Antibody variants against a bacterial cupin

The target was a bacterial cupin, with the sequence: MATHFTVPHAHFTTGMSVYPVGEGAPMHKHNCDEQVTLLEGTGECEIGGVITPLAYLDSTYIPAGIFHCFRNMGTTPMRILWVYDTVRVTRTFAADGIEVEHLSPADLMGNALSQ

The starting antibody Fv, numbered sequentially along each chain, was: VH: EVQLVESGGGLIQPGGSLRLSCAASGLTLRKYAMSWVRQAPGKGLEWVSVILGESNTSYADSVKGRFTISRDNSKNTLYLQMNSLRAEDTAVYYCARQSNGLPSWGQGTLVTVSS VL: DIQMTQSPSSLSASVGDRVTITCQASQDIDTALNWYQQKPGKAPKLLIYDASKLKTGVPSRFSGSGSGTDFTFTISSLQPEDIATYYCQQGWEAPLTFGQGTRLEIK

Every structure and every effect on binding described here came from a computer prediction, and none was measured.

The first variant changed VL Asp30 to Arg and VL Glu93 to Phe. Predicted affinity fell sharply. Asp30 had only grazed the target's Met1, while Glu93 had rested against its Thr76. Two acids had given way to a base and an aromatic ring, a considerable shift in charge and bulk. The variant could not be placed reliably on the target, so neither replacement could be singled out, and the starting sequence remained the working design.

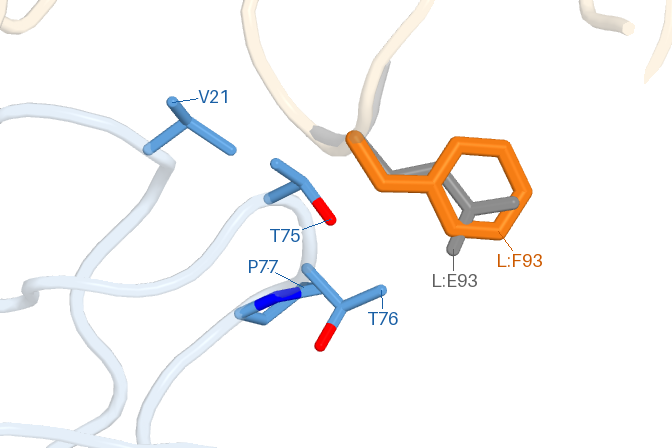
VL Glu93 to Phe near target Thr75, Thr76 and Pro77, with the old side chain gray, the new one orange and the target's residues blue. The close-ups each come from a single predicted structure, whose polar contacts are dashed; a bond that most other predictions lack is treated as absent in the text.

Next came VH Gly53 to Ser, VH Asn100 to Ile and VL Tyr49 to Phe. This was a far poorer predicted binder, with no dependable bound structure, and it was dropped. Gly53 had brushed the target's Met73, Tyr49 had lain against its Gln115, and Asn100 had hydrogen-bonded to both Glu23 and Gln115. Isoleucine has no polar side chain to offer an acid like Glu23, which may have mattered, although the other replacements could have contributed.

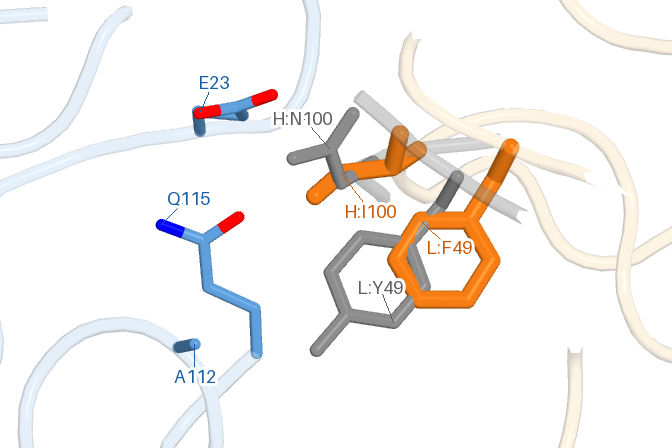
VH Asn100 to Ile and VL Tyr49 to Phe, with target Glu23, Ala112 and Gln115.

Changing VH Ala33 to Val, in CDR-H1, was predicted to improve binding. Alanine had scarcely reached the target's Gly22, whereas valine packed against both Gly22 and Met73. A glycine leaves room beside the backbone, and valine's extra methyl groups probably filled it. CDR-H3 also adjusted, with VH Gln98 gaining a hydrogen bond to the target's Val21 backbone and the VH Gly101 backbone gaining one to Glu23. Some packing was lost elsewhere, including at target Thr75 and Thr76. This variant became the working design.

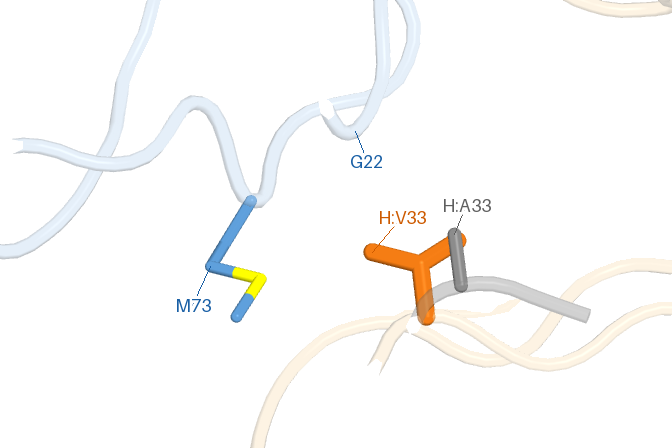
VH Ala33 to Val beside target Gly22 and Met73.

The following variant combined VH Gly53 to Asp, VL Ala32 to Pro and VL Glu93 to Asp. The predicted effect was strongly negative, and the working design was kept. Ala32 had packed against the target's Pro20, while the other two residues had made only glancing contacts. Replacing a glycine or introducing a proline restricts the shapes a loop can take, but without a credible model of the complex, that explanation stayed a guess.

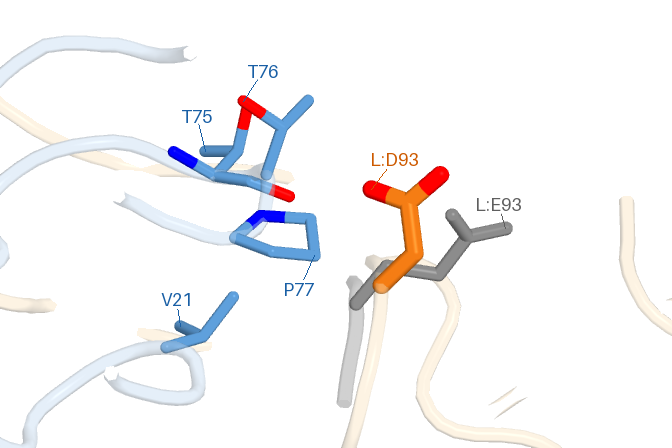
VL Glu93 to Asp near target Val21, Thr75, Thr76 and Pro77.

With VH Gln98 to Lys and VL Ala32 to Val, predicted affinity fell. Lysine kept glutamine's hydrogen bond to the target's Val21 backbone but lost the one to Glu23, and formed no salt bridge in its place. Valine still packed on target Pro20 and also reached Met1. Despite new contacts elsewhere, VH Val33 drew away from target Met73, and VH Asn100 lost its backbone bond to Glu23. A looser hold on that acid may have been the cost. The pair was not kept.

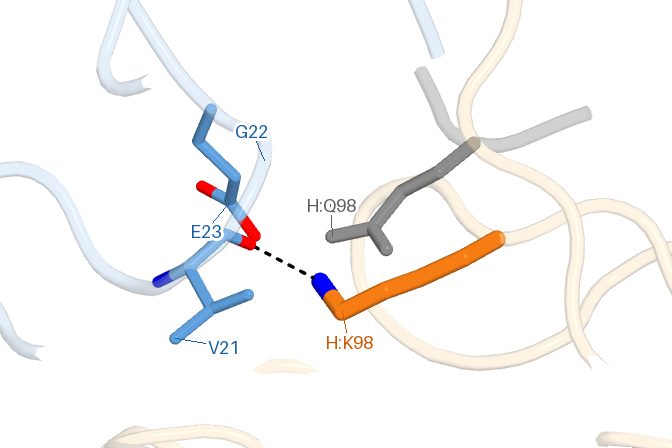
VH Gln98 to Lys beside target Val21, Gly22 and Glu23.

The single replacement VH Gly101 to Leu was predicted to impair binding severely. The glycine's backbone had been hydrogen-bonded to the target's Glu23, and with leucine no convincing binding arrangement emerged. In this design, CDR-H3 may have needed glycine's flexibility or small size to make that bond. The glycine stayed.

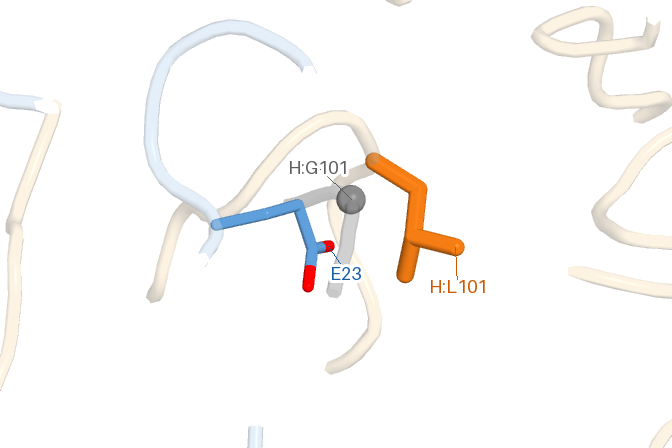
VH Gly101 to Leu near target Glu23.

Another variant carried VH Val33 to Lys, VL Glu93 to Pro and VL Ala94 to Gln. It was a much poorer predicted binder and was set aside. Val33 had fitted against the target's Gly22 and Met73, an unpromising place for a long, charged side chain. Ala94 had made a backbone hydrogen bond with target Thr75, which a proline next door might have disturbed. The variant's position on the target was too uncertain to test either idea.

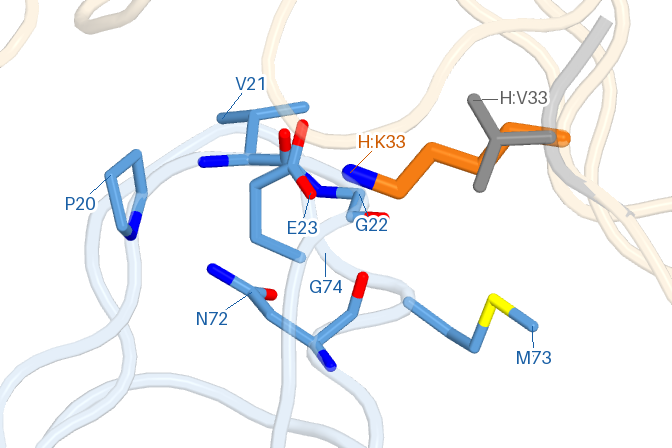
VH Val33 to Lys, laid onto the earlier design's pose, among target Val21, Gly22, Met73 and their neighbors.

CDR-L3 then received VL Gly91 to Lys, VL Trp92 to Ser and VL Ala94 to Val, and predicted affinity rose. Lys91 preserved the backbone hydrogen bond to the target's Val21, while its side chain lay along Pro20 and formed a salt bridge with Glu23. Ser92 gave up tryptophan's packing on target Val18 and Pro77, and Val94 kept both the backbone bond and the packing at Thr75.

The heavy chain's contacts shifted too. VH Arg30 paired with target Glu44, and VH Lys31 paired with Glu46 and leaned on Arg71. Meanwhile VH Val33 lost contact with target Met73, and VH Asn56 and Gln98 lost their hydrogen bonds to the target's backbone. The new charge pairs plausibly outweighed these losses, though the gain belonged to the three replacements together. All three entered the working design.

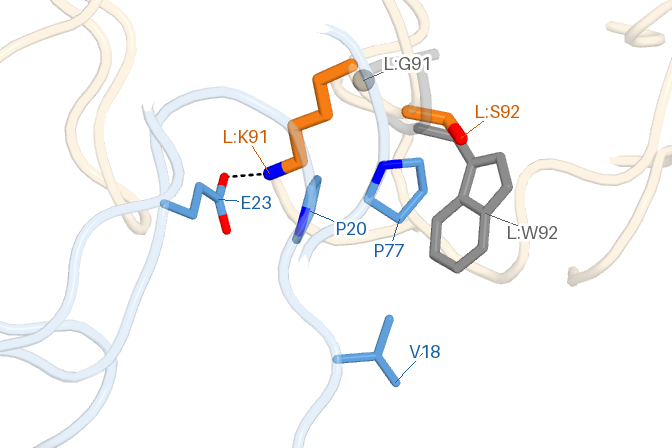
VL Trp92 to Ser and VL Gly91 to Lys, with target Val18, Pro20, Glu23 and Pro77.

In the same loop, VL Ser92 to Thr together with VL Leu96 to Pro had a negative predicted effect. Threonine, like serine, only skimmed the target. Leucine had packed against the target's Val21, however, and proline made no lasting contact. Losing that hydrophobic pairing seemed the likelier cause, and neither replacement was retained.

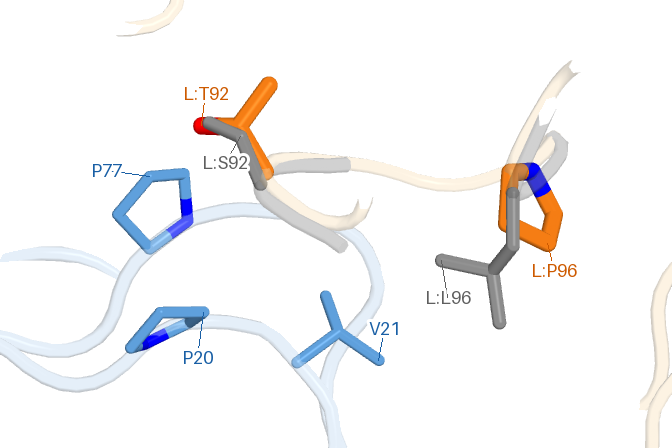
VL Ser92 to Thr and VL Leu96 to Pro, with target Pro20, Val21 and Pro77.

Changing VL Val94 to Ile gave a poorer predicted binder. Isoleucine maintained the contacts with the target's Thr75 and also reached Val21, but VL Leu96 lost its own packing on Val21. The extra carbon appeared to compete with a neighbor for the same surface, so valine stayed.

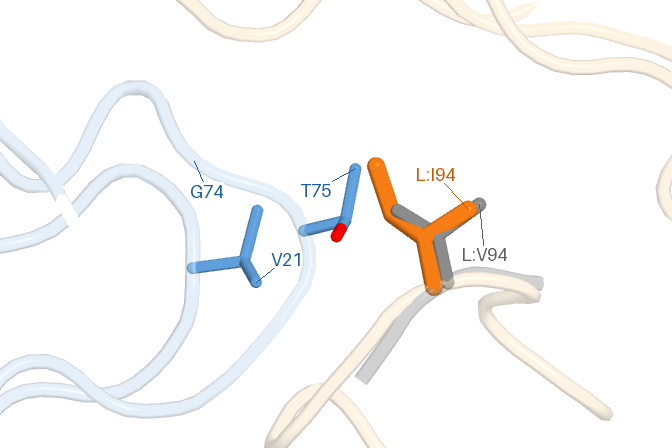
VL Val94 to Ile beside target Val21, Gly74 and Thr75.

For VH Val33 to Ile, VH Ser99 to Arg and VL Val94 to Ser, predicted affinity fell steeply. Val33 had been packed against the target's Val21 and Gly22, Val94 against Thr75, and Ser99 had sat at the edge of Gly22 and Glu23. Crowding at the first site or weaker packing at the second was conceivable, but no trustworthy complex was obtained. The working design was unchanged.

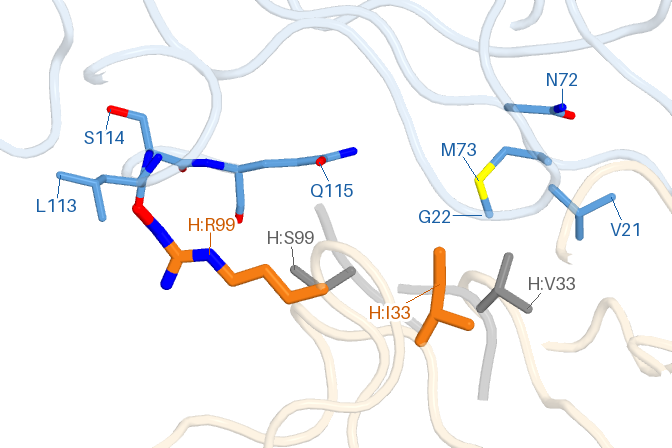
VH Ser99 to Arg and VH Val33 to Ile, with target Val21, Gly22, Met73 and Leu113 to Gln115.

On its own, VH Arg30 to His was predicted to impair binding. Arginine had formed a salt bridge with the target's Glu44, while histidine, shorter and mostly uncharged at neutral pH, merely brushed Met73. VH Val33 and Leu52 gained packing on target Met73 and Gly74, respectively, but this apparently did not repay the lost charge pair. Arg30 was kept.

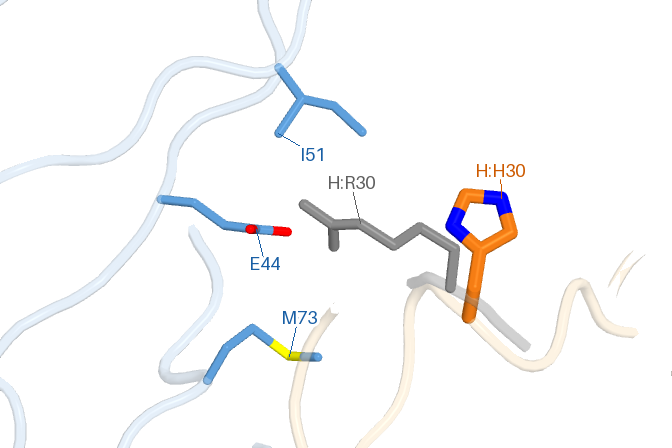
VH Arg30 to His, with target Glu44, Ile51 and Met73.

Changing VH Ser99 to Tyr left predicted affinity about level. Serine had made little contact, whereas tyrosine packed on the target's Leu113 and Ser114 and hydrogen-bonded to the Leu113 backbone. At target Glu23, VH Gly101 regained a backbone bond and VH Asn100 lost its packing. The contacts did not explain why the added surface brought no benefit, and the working design kept its serine.

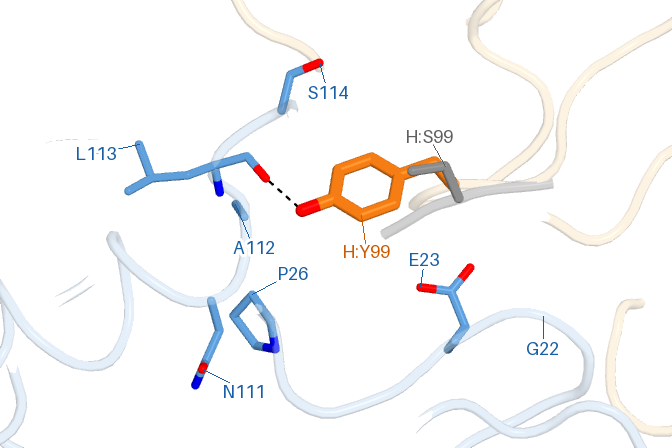
VH Ser99 to Tyr among target Gly22, Glu23, Leu113 and Ser114.

Reverting VL Lys91 to Gly had a strongly negative predicted effect, and no reliable bound structure remained. This removed the side chain that had packed on the target's Pro20 and paired with Glu23. Glycine had served in the earlier designs, but alongside VL Trp92 and Ala94. With the tryptophan's packing gone, the loop had probably come to depend on the lysine, which was retained.

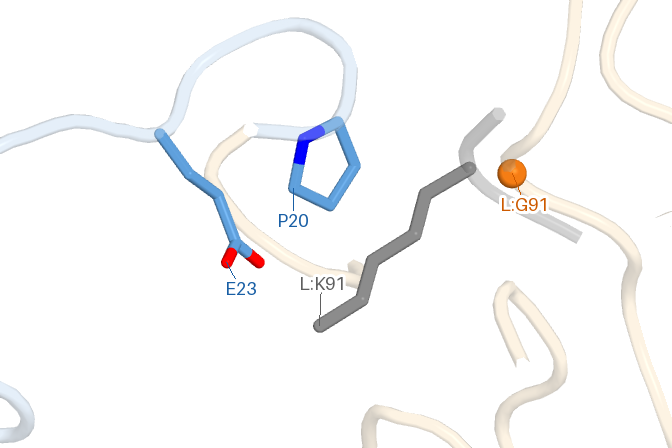
VL Lys91 to Gly, laid onto the earlier design's pose, beside target Pro20 and Glu23.

The pair VH Leu52 to Tyr and VL Ala32 to Leu made a far poorer predicted binder and was discarded. Leu52 had packed against the target's Met73, and Ala32 against Pro20. Both replacements added bulk where the surfaces already met, so crowding was a reasonable suspicion, though the model settled on no clear arrangement.

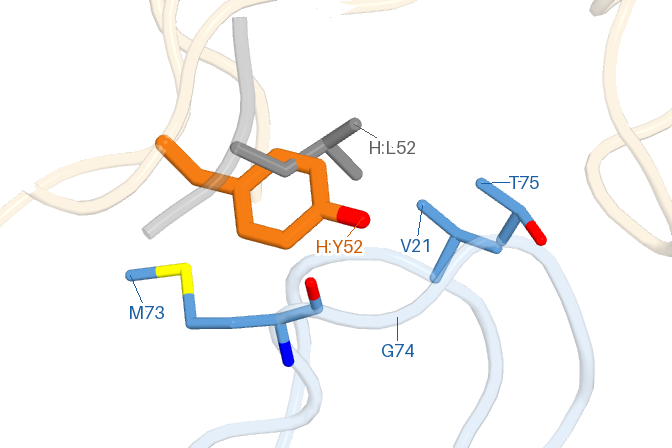
VH Leu52 to Tyr, laid onto the earlier design's pose, near target Val21, Met73, Gly74 and Thr75.

Then VH Ser99 to Tyr and VH Gly101 to Leu were made together, and the predicted effect was positive. Tyrosine now packed on the target's Glu23, and leucine reached the helical residues Asn111 and Ala112, where glycine had made no steady contact. Tyrosine alone had been neutral, and leucine alone had been very damaging in an earlier design, where Gly101 was bonded to Glu23. Leucine's fit therefore seemed to depend on the tyrosine, the altered CDR-L3, or both. The pair joined the working design.

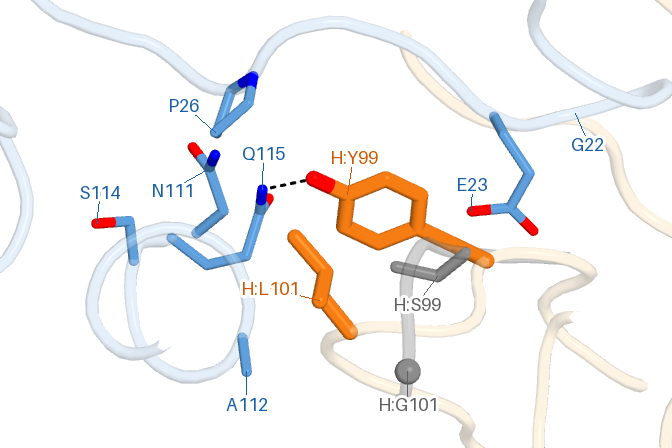
VH Ser99 to Tyr and VH Gly101 to Leu, with target Glu23, Asn111, Ala112 and nearby residues.

A further variant made VH Leu102 to Ile, VL Glu93 to Asp and VL Leu96 to Tyr. Predicted affinity fell a long way. The original residues had packed on the target's Gln115, Thr76 and Val21, respectively. Altered branching, a shorter reach or a bulky ring could each have spoiled the fit, and with no convincing complex they could not be told apart. None was carried forward.

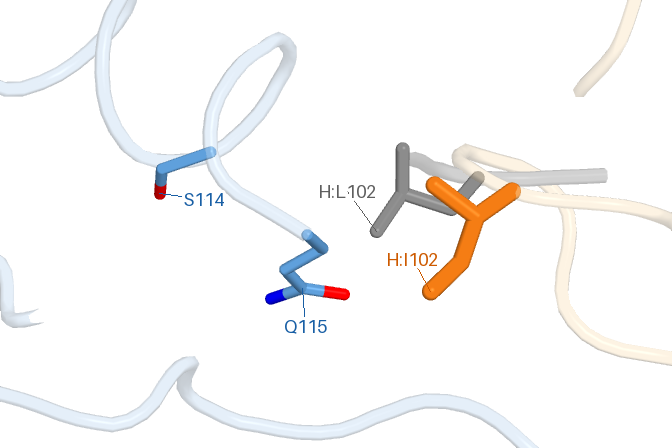
VH Leu102 to Ile beside target Ser114 and Gln115.

The best design overall thus carried VH Val33, Tyr99 and Leu101 with VL Lys91, Ser92 and Val94. It was a far better predicted binder than the start, with a confidently modelled interface.

Its sequence was: VH: EVQLVESGGGLIQPGGSLRLSCAASGLTLRKYVMSWVRQAPGKGLEWVSVILGESNTSYADSVKGRFTISRDNSKNTLYLQMNSLRAEDTAVYYCARQYNLLPSWGQGTLVTVSS VL: DIQMTQSPSSLSASVGDRVTITCQASQDIDTALNWYQQKPGKAPKLLIYDASKLKTGVPSRFSGSGSGTDFTFTISSLQPEDIATYYCQQKSEVPLTFGQGTRLEIK

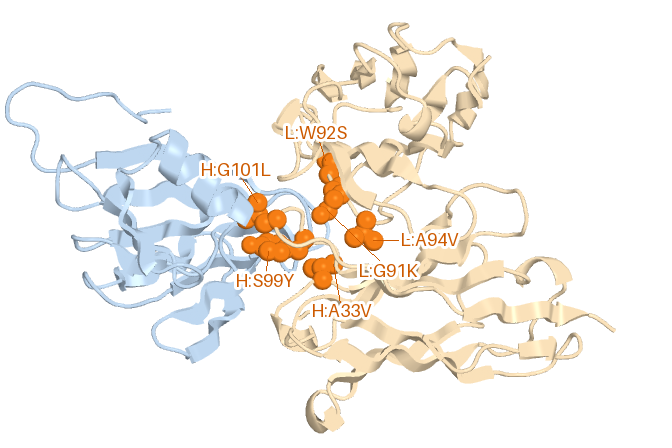
The whole final complex, with the target pale blue, the binder pale orange and the side chains that differ from the start as orange spheres.

What the predictions favored, first, was a firm hold on the target's stretch from Pro20 to Glu23. That acid took a salt bridge from VL Lys91, hydrogen bonds from VH Asn100 and packing from VH Tyr99. Long, basic side chains at VH 30 and 31 suited the target's other acids, Glu44 and Glu46, even though Arg30 lay close to the like-charged target Arg71. Backbone hydrogen bonds from VL 91 and 94 tied CDR-L3 to target Val21 and Thr75.

Around these, the predictions favored nonpolar side chains of well-matched size: VL Ala32 on target Pro20, VL Leu96 on Val21, VL Val94 on Thr75, VH Val33 on Gly22 and Met73, and VH Leu52 on Met73. VH Leu101 and Leu102 extended the interface to the target's C-terminal end, although Leu101 helped only in the later design, with Tyr99 beside it.

The clearest things to avoid were removing the basic side chains at VH 30 or VL 91 once they had acid partners, and enlarging VL 94 beyond valine. Prolines in the light-chain loops and extra bulk at VL 32, VL 96 or VH 52 also accompanied poorer predicted binding, but only in combinations, so those cautions were less certain.